Our target is a DUF3892 domain-containing protein from Comamonadaceae, possibly just one domain of it. The site spans several strands, the N-terminus and the loop around a proline. Our binder is a nanobody, numbered sequentially along its chain rather than by an antibody convention.

Here is the target: MTLSVQIHYVNKVPRTDIHHSIKSVGGRNPDGKIWKLDLANAVAKALDATYRFYVSTGGKSVWVSVVKSASGHLYLKTDADSLNVNNLLSLPEFP

And the starting nanobody: EVQLVESGGGLVQPGGSLRLSCAASGYSISTLNMGWYRQAPGKGREFVAAINYDGITNYADSVKGRFTISRDNSKNTVYLQMNSLRAEDTAVYYCAAKRGVGDDFEYWGQGTQVTVSS

Backbone model:
């Protein structure tokens, strides 16, 4: 089953390349439990269609895609991003 | 115990329509991700459509524009409206329920046969 999964949280590390700043992503399941996937696992699950990730802000949902940086790094980026800004970076850290 | 029961399958001509139903019991679907899979003879199960608890839908490319998944939480039921049916849509259609990421809550129905032939 391909699940449409909301990302609520990111864990970031300081980096000069913002495309490498996200270490992991996560969210809250309907039962209240927090799930967490490191970036490599989240990318793998998006590529094999186990999950289709999205973010929701102000009642609007935006899909998340796997993107390759100039250095060949695979990462997650919101589809509505302009000017190469990744809106995942504005999500809160895990509680 | 959660049970999922599919109905609405049958024999239909190409270009025709069917509406599948998946009635759930033993748990409210309001907090579940619900989906439809299909399996043709000699093939593995293939994703068809899913609807999450927020109403976000996702479709396989082969069915986009022809199939519509919906949910009615008050009836604890999920539907698959199948239009413009083709021979390649012939399969057993399975309803599935899953709660979330990293959660081992997963239930499947026994399936309903859909046959598209002239």
């Amino acid at each position: 089953m391909t699940l449409s999964v909301q990302i609520h949280y990111v864990n970031k590390v300081p980096r000069t390349d913002i495309h490498h700043s996200i270490k992991s992503v996560g969210g809250r399941n309907p039962d209240g439990k927090i799930w967490k996937l490191d970036l490599a696992n989240a990318v793998a699950k998006a590529l094999d269609a186990t999950y289709r990730f999205y973010v929701s802000t102000g009642g609007k949902s935006v899909w998340v895609s796997v993107v390759k940086s100039a250095s060949g790094h695979l990462y997650l980026k919101t589809d509505a991003d302009s000017l190469n800004v990744n809106n995942l970076l504005s999500l809160p850290e895990f509680p | 115990e959660v049970q999922l029961v599919e109905s609405g399958g049958g024999l239909v001509q190409p270009g025709g329509s069917l509406r599948l139903s998946c009635a759930a019991s033993g748990y409210s679907i309001s907090t579940l991700n619900m989906g439809w899979y299909r399996q043709a003879p000699g093939k593995g199960r293939e994703f068809v459509a899913a609807i999450n608890y927020d109403g976000i839908t996702n479709y396989a490319d082969s069915v986009k524009g022809r199939f519509t998944i919906s949910r009615d939480n008050s009836k604890n039921t999920v539907y698959l409206q199948m239009n413009s049916l083709r021979a390649e849509d012939t399969a057993v259609y399975y309803c599935a329920a899953k709660r979330g990421v990293g959660d081992d809550f997963e239930y499947w129905g026994q399936g309903t046969q859909v046959t598209v032939s002239s």

Every structure and outcome is computed, with no experiment behind it. At the start, the binder's framework meets target Met1 and Thr2, CDR1 touches Leu3 and Pro30, CDR2 lies against Tyr54 and Trp63, and CDR3 reaches Val5, Trp35 and Tyr51. All substitutions are in the binder.

## Variant 1

Ala50Pro with Asp103Asn yields a binder predicted to grip the target less firmly than the starting design. In CDR2, Ala50 only grazes target Thr2, whereas proline packs against Ser4 and Tyr54. In CDR3, Asn103 removes a like-charge pairing with target Asp31 but finds no steady partner. The binder shifts, and Asn52 loses its hydrogen bond to the target's Ser4 backbone; the rearrangement may outweigh the local gains.

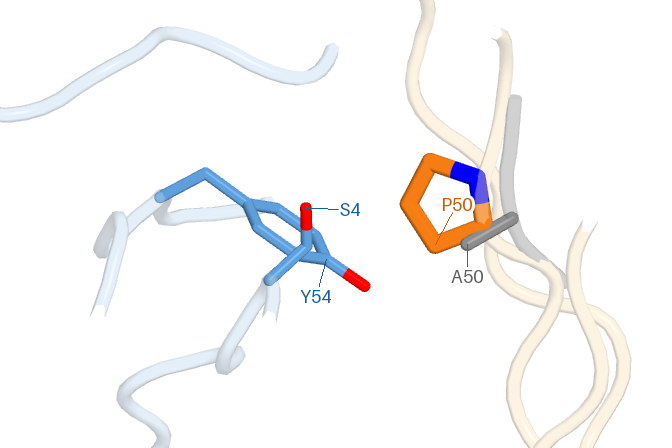
Ala50Pro near target Ser4 and Tyr54, with the old binder laid onto the new pose, the old side chain gray, the new orange and target residues blue. In every panel, a dashed line is a polar contact in that particular model; the text goes by what most predictions agree on, which may be fewer bonds.

## Variant 2

Under Asn58His and Gly100Ala, predicted affinity goes down. Asn58 in CDR2 hydrogen-bonds to target Arg52, while Gly100 in CDR3 brushes Leu3 and Asn29. The variant has no reliable placement, so we cannot see which change hurts.

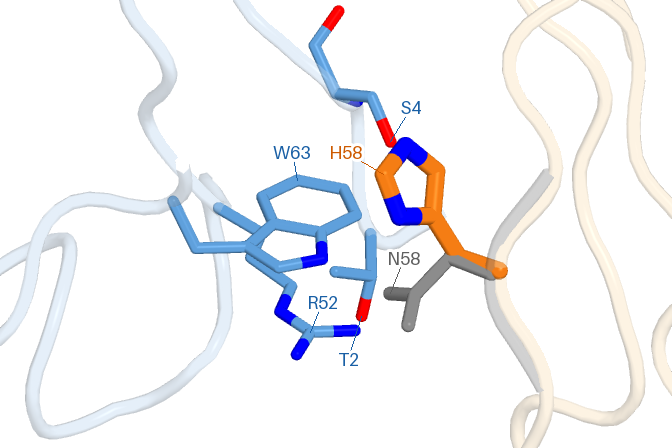
Asn58His laid onto the earlier pose, with target Thr2, Ser4, Arg52 and Trp63.

## Variant 3

Relative to the start, Asn58Tyr with Asp103Asn is predicted to strongly disfavor complex formation. Again the binding geometry is uncertain. Removing the charge near target Asp31 does not rescue the pair, and a ring may be too bulky at 58.

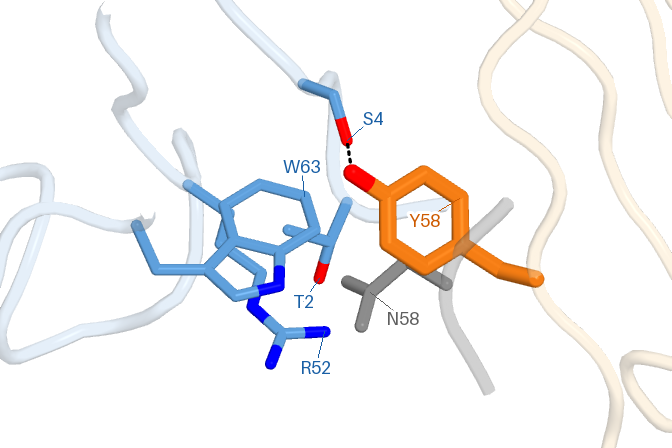
Asn58Tyr with target Thr2, Ser4, Arg52 and Trp63.

## Variant 4

The Tyr53Arg, Val101Phe variant is predicted to perform far worse than the start. Tyr53 in CDR2 rests on target Pro30, and Val101 in CDR3 nestles among Val5, Trp35 and Tyr51. No dependable pose emerges. Phenylalanine might overfill that hydrophobic pocket, though the arginine could also be responsible.

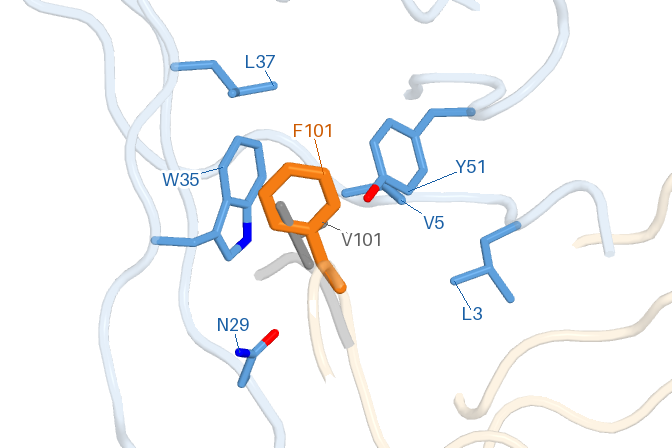
Val101Phe with target Leu3, Val5, Asn29, Trp35, Leu37 and Tyr51.

## Variant 5

Thr31Leu with Asn58Val yields a binder predicted to grip more firmly than the start. Leu31 in CDR1 keeps the contact with target Pro30. Val58 trades the hydrogen bond to Arg52 for packing on target Trp63, plausibly a good match for a small hydrophobic side chain. Binder Asp54 also gains a hydrogen bond to target Tyr54, and Asp103's like-charge contact disappears. We carry both substitutions forward.

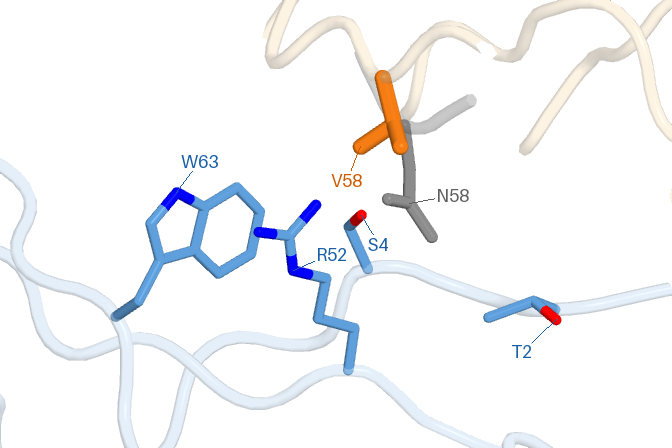
Asn58Val with target Thr2, Ser4, Arg52 and Trp63.

## Variant 6

Under Asn52Tyr and Ala97Ile, predicted affinity falls far below that of the best design so far. Asn52 in CDR2 hydrogen-bonds to target Tyr54 and the Ser4 backbone; Ala97 in CDR3 scarcely reaches Met1. Both grow, perhaps beyond the available room, but the modelled complex is too uncertain to tell.

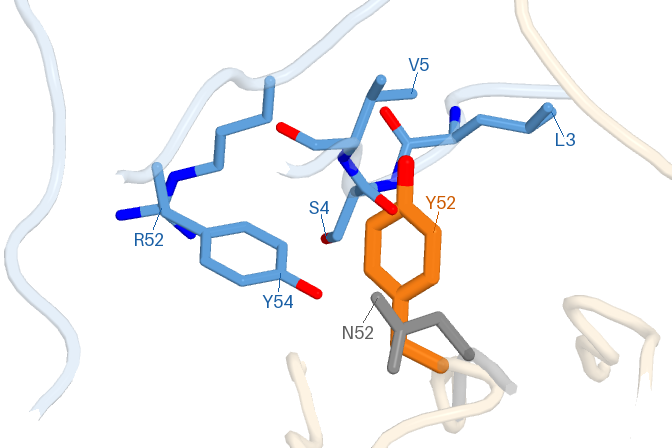
Asn52Tyr laid onto the earlier pose, with target Leu3, Ser4, Val5, Arg52 and Tyr54.

## Variant 7

Gly35Phe with Ile56Gln is predicted to strongly disfavor complex formation. Gly35 in CDR1 just touches target Met1, and Ile56 in CDR2 packs against Tyr54 and Trp63. With no trustworthy pose, we can only suspect crowding at 35 or the loss of hydrophobic packing at 56.

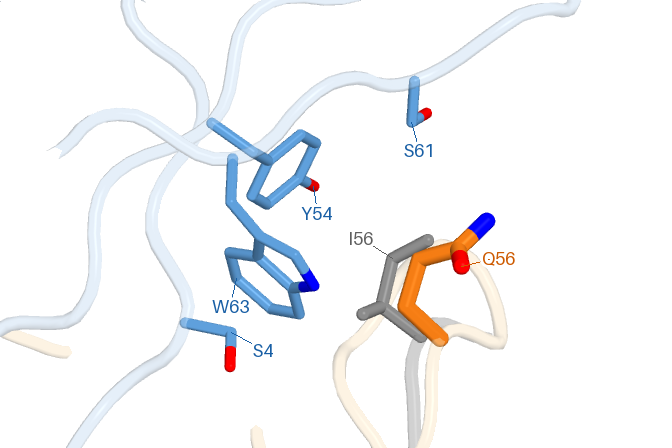
Ile56Gln laid onto the earlier pose, with target Ser4, Tyr54, Ser61 and Trp63.

## Variant 8

The Leu31Ala, Ile56Tyr variant is predicted to perform far worse than the best design so far. Alanine hardly reaches target Pro30, and tyrosine packs on target Ser56 instead of Tyr54 and Trp63. The binder moves, gaining contacts with Arg28 but losing hydrogen bonds to Ser4 and Tyr54. The new contacts apparently fail to compensate.

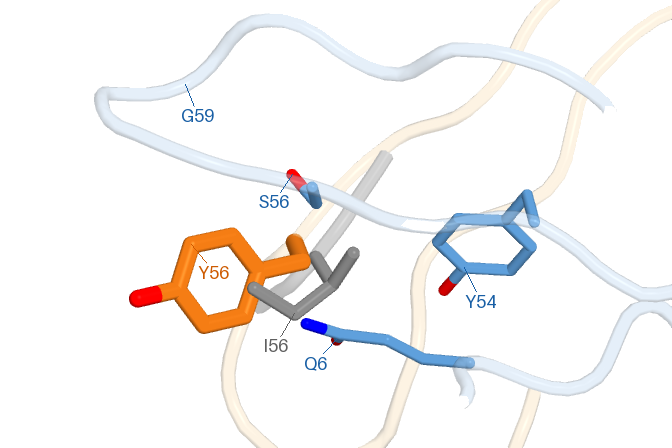
Ile56Tyr with target Gln6, Tyr54, Ser56 and Gly59, the old binder laid onto the new pose.

## Variant 9

Tyr53Pro with Lys98Phe yields a binder predicted to grip far more firmly than the best design so far. Pro53 still packs on target Pro30. In CDR3, Lys98 contacts target Met1 and Leu3, while phenylalanine concentrates on Leu3, a natural partner for a nonpolar ring.

The pose shifts: framework Phe47 gains target Ser4 and Trp63, and Asn33 replaces Leu31 against Pro30. Asn52 loses its bond to the Ser4 backbone, which therefore seems dispensable. We keep both substitutions, without knowing each one's share.

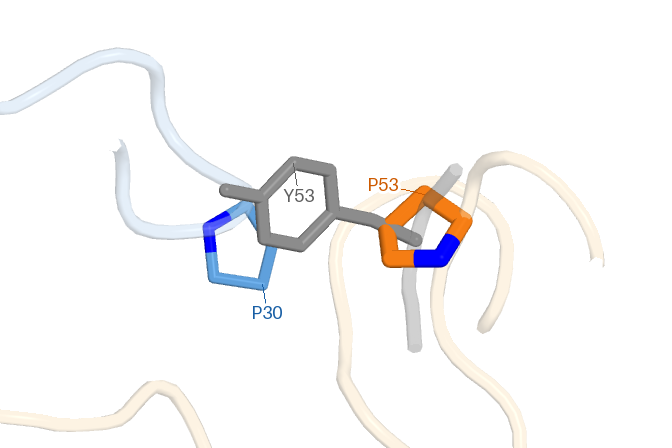
Tyr53Pro beside target Pro30, the old binder laid onto the new pose.

## Variant 10

Under Pro53Asp and Val101Leu, predicted affinity holds about steady. Asp53 stays on target Pro30 and adds a salt bridge to Arg28. Leu101 preserves valine's packing on target Val5, Trp35, Leu37 and Tyr51, and its backbone hydrogen bond to Asn29. Both seem tolerated, unless their effects cancel, and neither is kept.

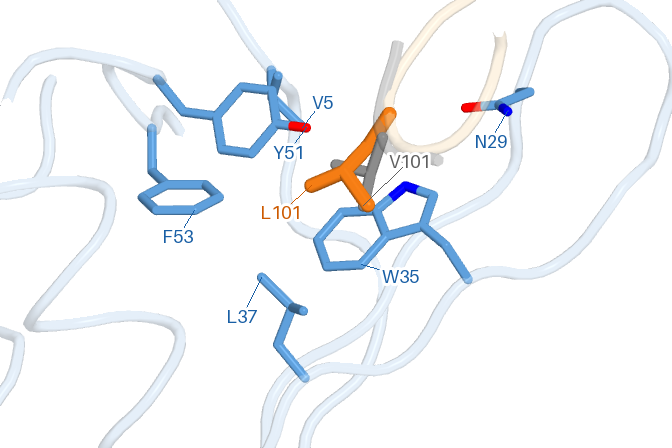
Val101Leu with target Val5, Asn29, Trp35, Leu37, Tyr51 and Phe53.

## Variant 11

Relative to the best design so far, Thr57Asn with Val58Met is predicted to disfavor complex formation. Methionine extends valine's packing on target Tyr54 and Trp63 to Ser61 and Val62. Next door, however, Asn57 loses threonine's backbone hydrogen bond to target Ser61. Wider packing may not repay that loss.

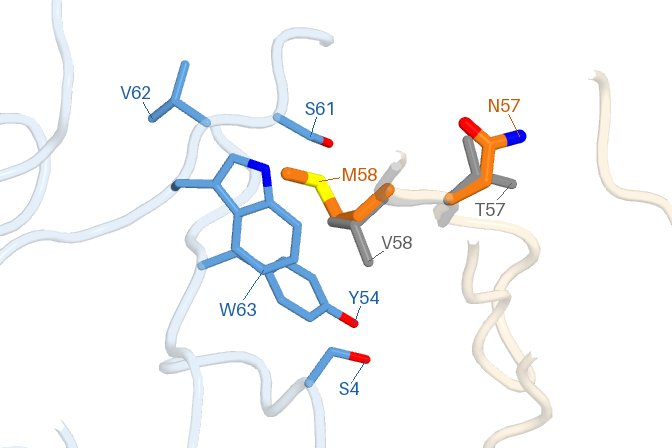
Val58Met and Thr57Asn with target Ser4, Tyr54, Ser61, Val62 and Trp63.

## Variant 12

The Leu31Trp, Gly100Gln variant is predicted to perform far worse than the best design so far. Two glancing contacts become closer: Trp31 packs on target Pro30, and Gln100 on Asn29. But binder Asn33 leaves Pro30 and Arg99 leaves Asp31, suggesting that the added bulk displaces its neighbors.

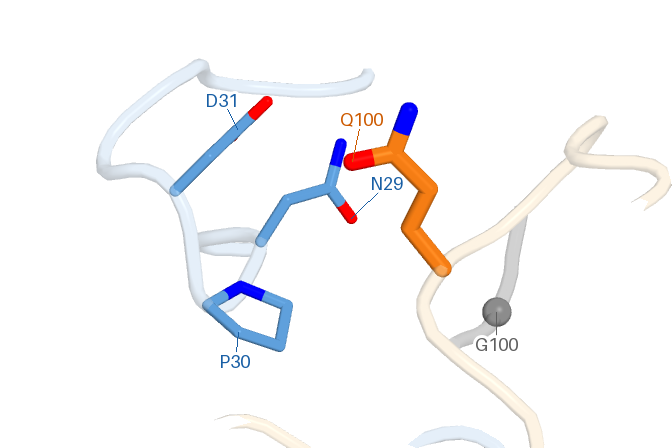
Gly100Gln with target Asn29, Pro30 and Asp31.

## Variant 13

Pro53Leu with Val58Tyr yields a binder expected to grip far less firmly. These positions face target Pro30 and the Tyr54–Trp63 patch, respectively, and the variant cannot be placed with confidence. A ring at 58 again accompanies a loss, though never as the only change.

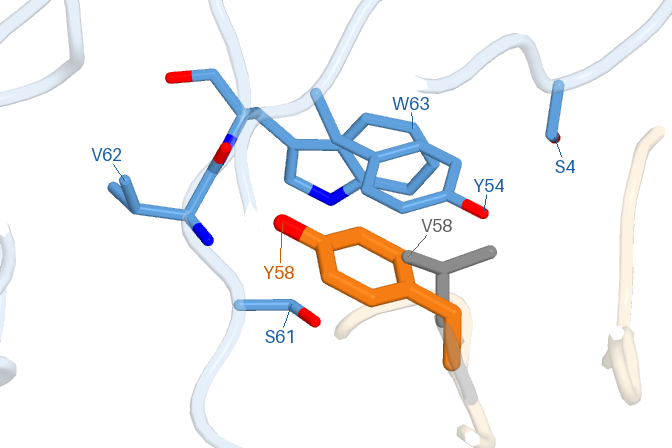
Val58Tyr with target Ser4, Tyr54, Ser61, Val62 and Trp63.

## Variant 14

Under Phe98Arg and Arg99Glu, predicted affinity drops sharply. Arg98 keeps target Leu3 and adds a hydrogen bond to the Met1 backbone. Glu99 gives up arginine's contact with target Asp31, whose charge it now shares. The binder slides toward its earlier arrangement, with Asn33 back on target Leu3 and Phe47 off Ser4 and Trp63.

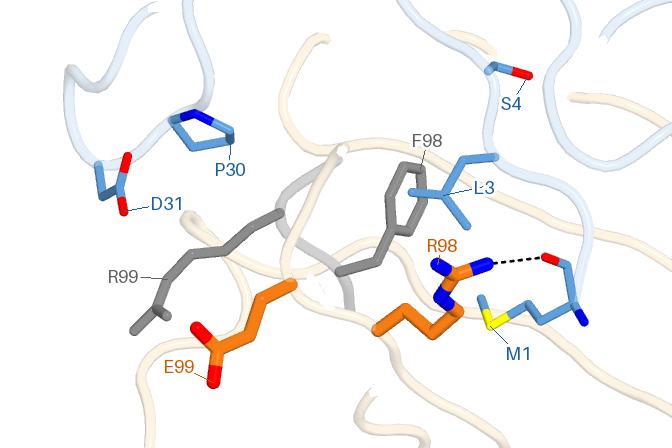
Phe98Arg and Arg99Glu with target Met1, Leu3, Ser4, Pro30 and Asp31.

## Variant 15

Phe98Arg with Val101Leu is predicted to strongly disfavor complex formation. Arg98 again bonds to target Met1, Leu101 keeps most of its pocket but misses Leu37, and a similar shift follows. Since Leu101 seemed tolerated earlier, suspicion falls on Arg98: phenylalanine may be what holds the favorable pose.

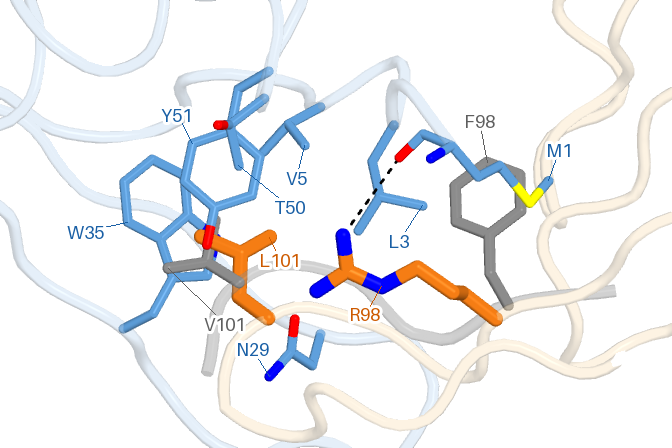
Val101Leu and Phe98Arg with target Met1, Leu3, Val5, Asn29, Trp35, Thr50 and Tyr51.

## Variant 16

The Phe98Trp, Gly100His variant is predicted to perform far worse than the best design so far. Trp98 keeps target Leu3 and hydrogen-bonds to the Ser4 backbone, while His100 bonds to Asn29. Yet binder Val101 loses its own backbone bond to Asn29, and Asn33 leaves Pro30. The larger residues may distort CDR3's fit.

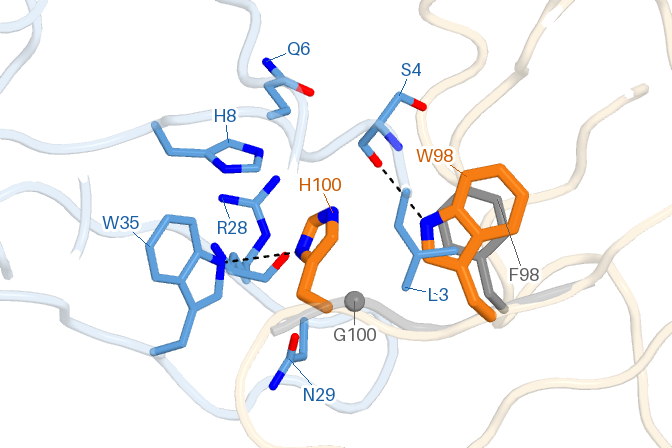
Gly100His and Phe98Trp with target Leu3, Ser4, Gln6, His8, Arg28, Asn29 and Trp35.

## Variant 17

Pro53Ser with Ile56Leu yields a binder predicted to grip more firmly than the best design so far. Ser53 maintains the contact with target Pro30. Ile56 packs only on target Ser56 in this pose, whereas leucine also reaches Tyr54, Lys60 and Ser61, and binder Asn52 regains a hydrogen bond to Tyr54. Leucine's different branching may fit this surface better. We keep both.

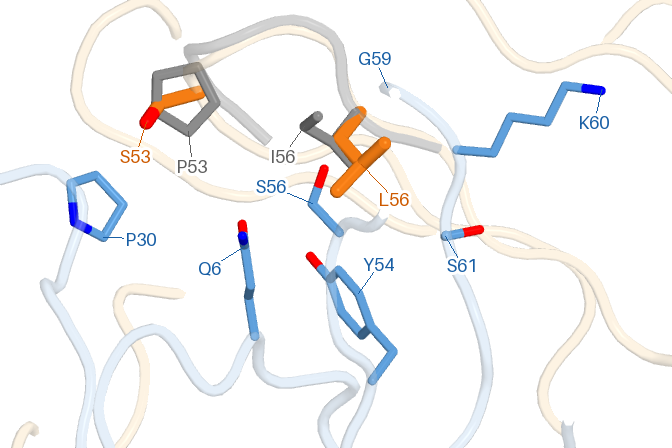
Ile56Leu and Pro53Ser with target Gln6, Pro30, Tyr54, Ser56, Gly59, Lys60 and Ser61.

## What this target wants

That last variant is our best overall, with a confidently modelled interface and predicted binding far better than the start. It carries Thr31Leu, Tyr53Ser, Ile56Leu, Asn58Val and Lys98Phe.

Its sequence is: EVQLVESGGGLVQPGGSLRLSCAASGYSISLLNMGWYRQAPGKGREFVAAINSDGLTVYADSVKGRFTISRDNSKNTVYLQMNSLRAEDTAVYYCAAFRGVGDDFEYWGQGTQVTVSS

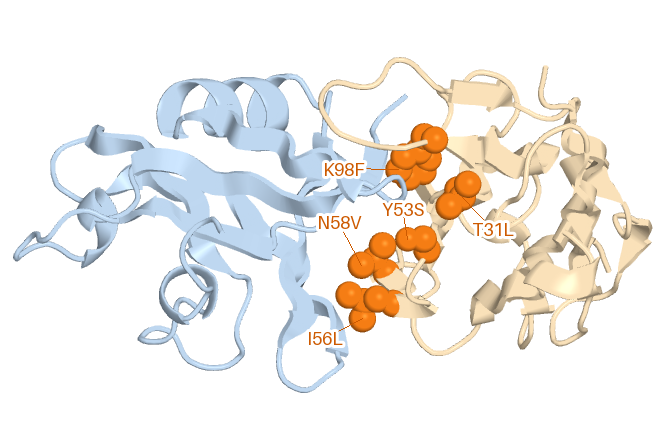
The final complex, with the target pale blue, the binder pale orange and side chains that differ from the start as orange spheres.

Because substitutions came in pairs, individual preferences are inferences. In CDR3, the predictions favor phenylalanine at 98 against target Leu3, glycine at 100, and valine or leucine at 101 in the pocket of Val5, Trp35, Leu37 and Tyr51.

In CDR2, they favor leucine at 56 and valine at 58 over the target's Tyr54–Trp63 patch, with Asn52 hydrogen-bonding to Gln6 and Tyr54, and backbone bonds from 57 and 59 to Ser61 and Trp63. Compact residues at 53, such as serine or proline, suit target Pro30. Framework Tyr37, Phe47 and Trp108 complete the interface at target Met1, Thr2 and Trp63.

The predictions discourage rings at binder positions 52, 56, 58 and 101, arginine at 98, and any enlargement of Gly100. Above all, they favor side chains that fit without dislodging their neighbors' contacts.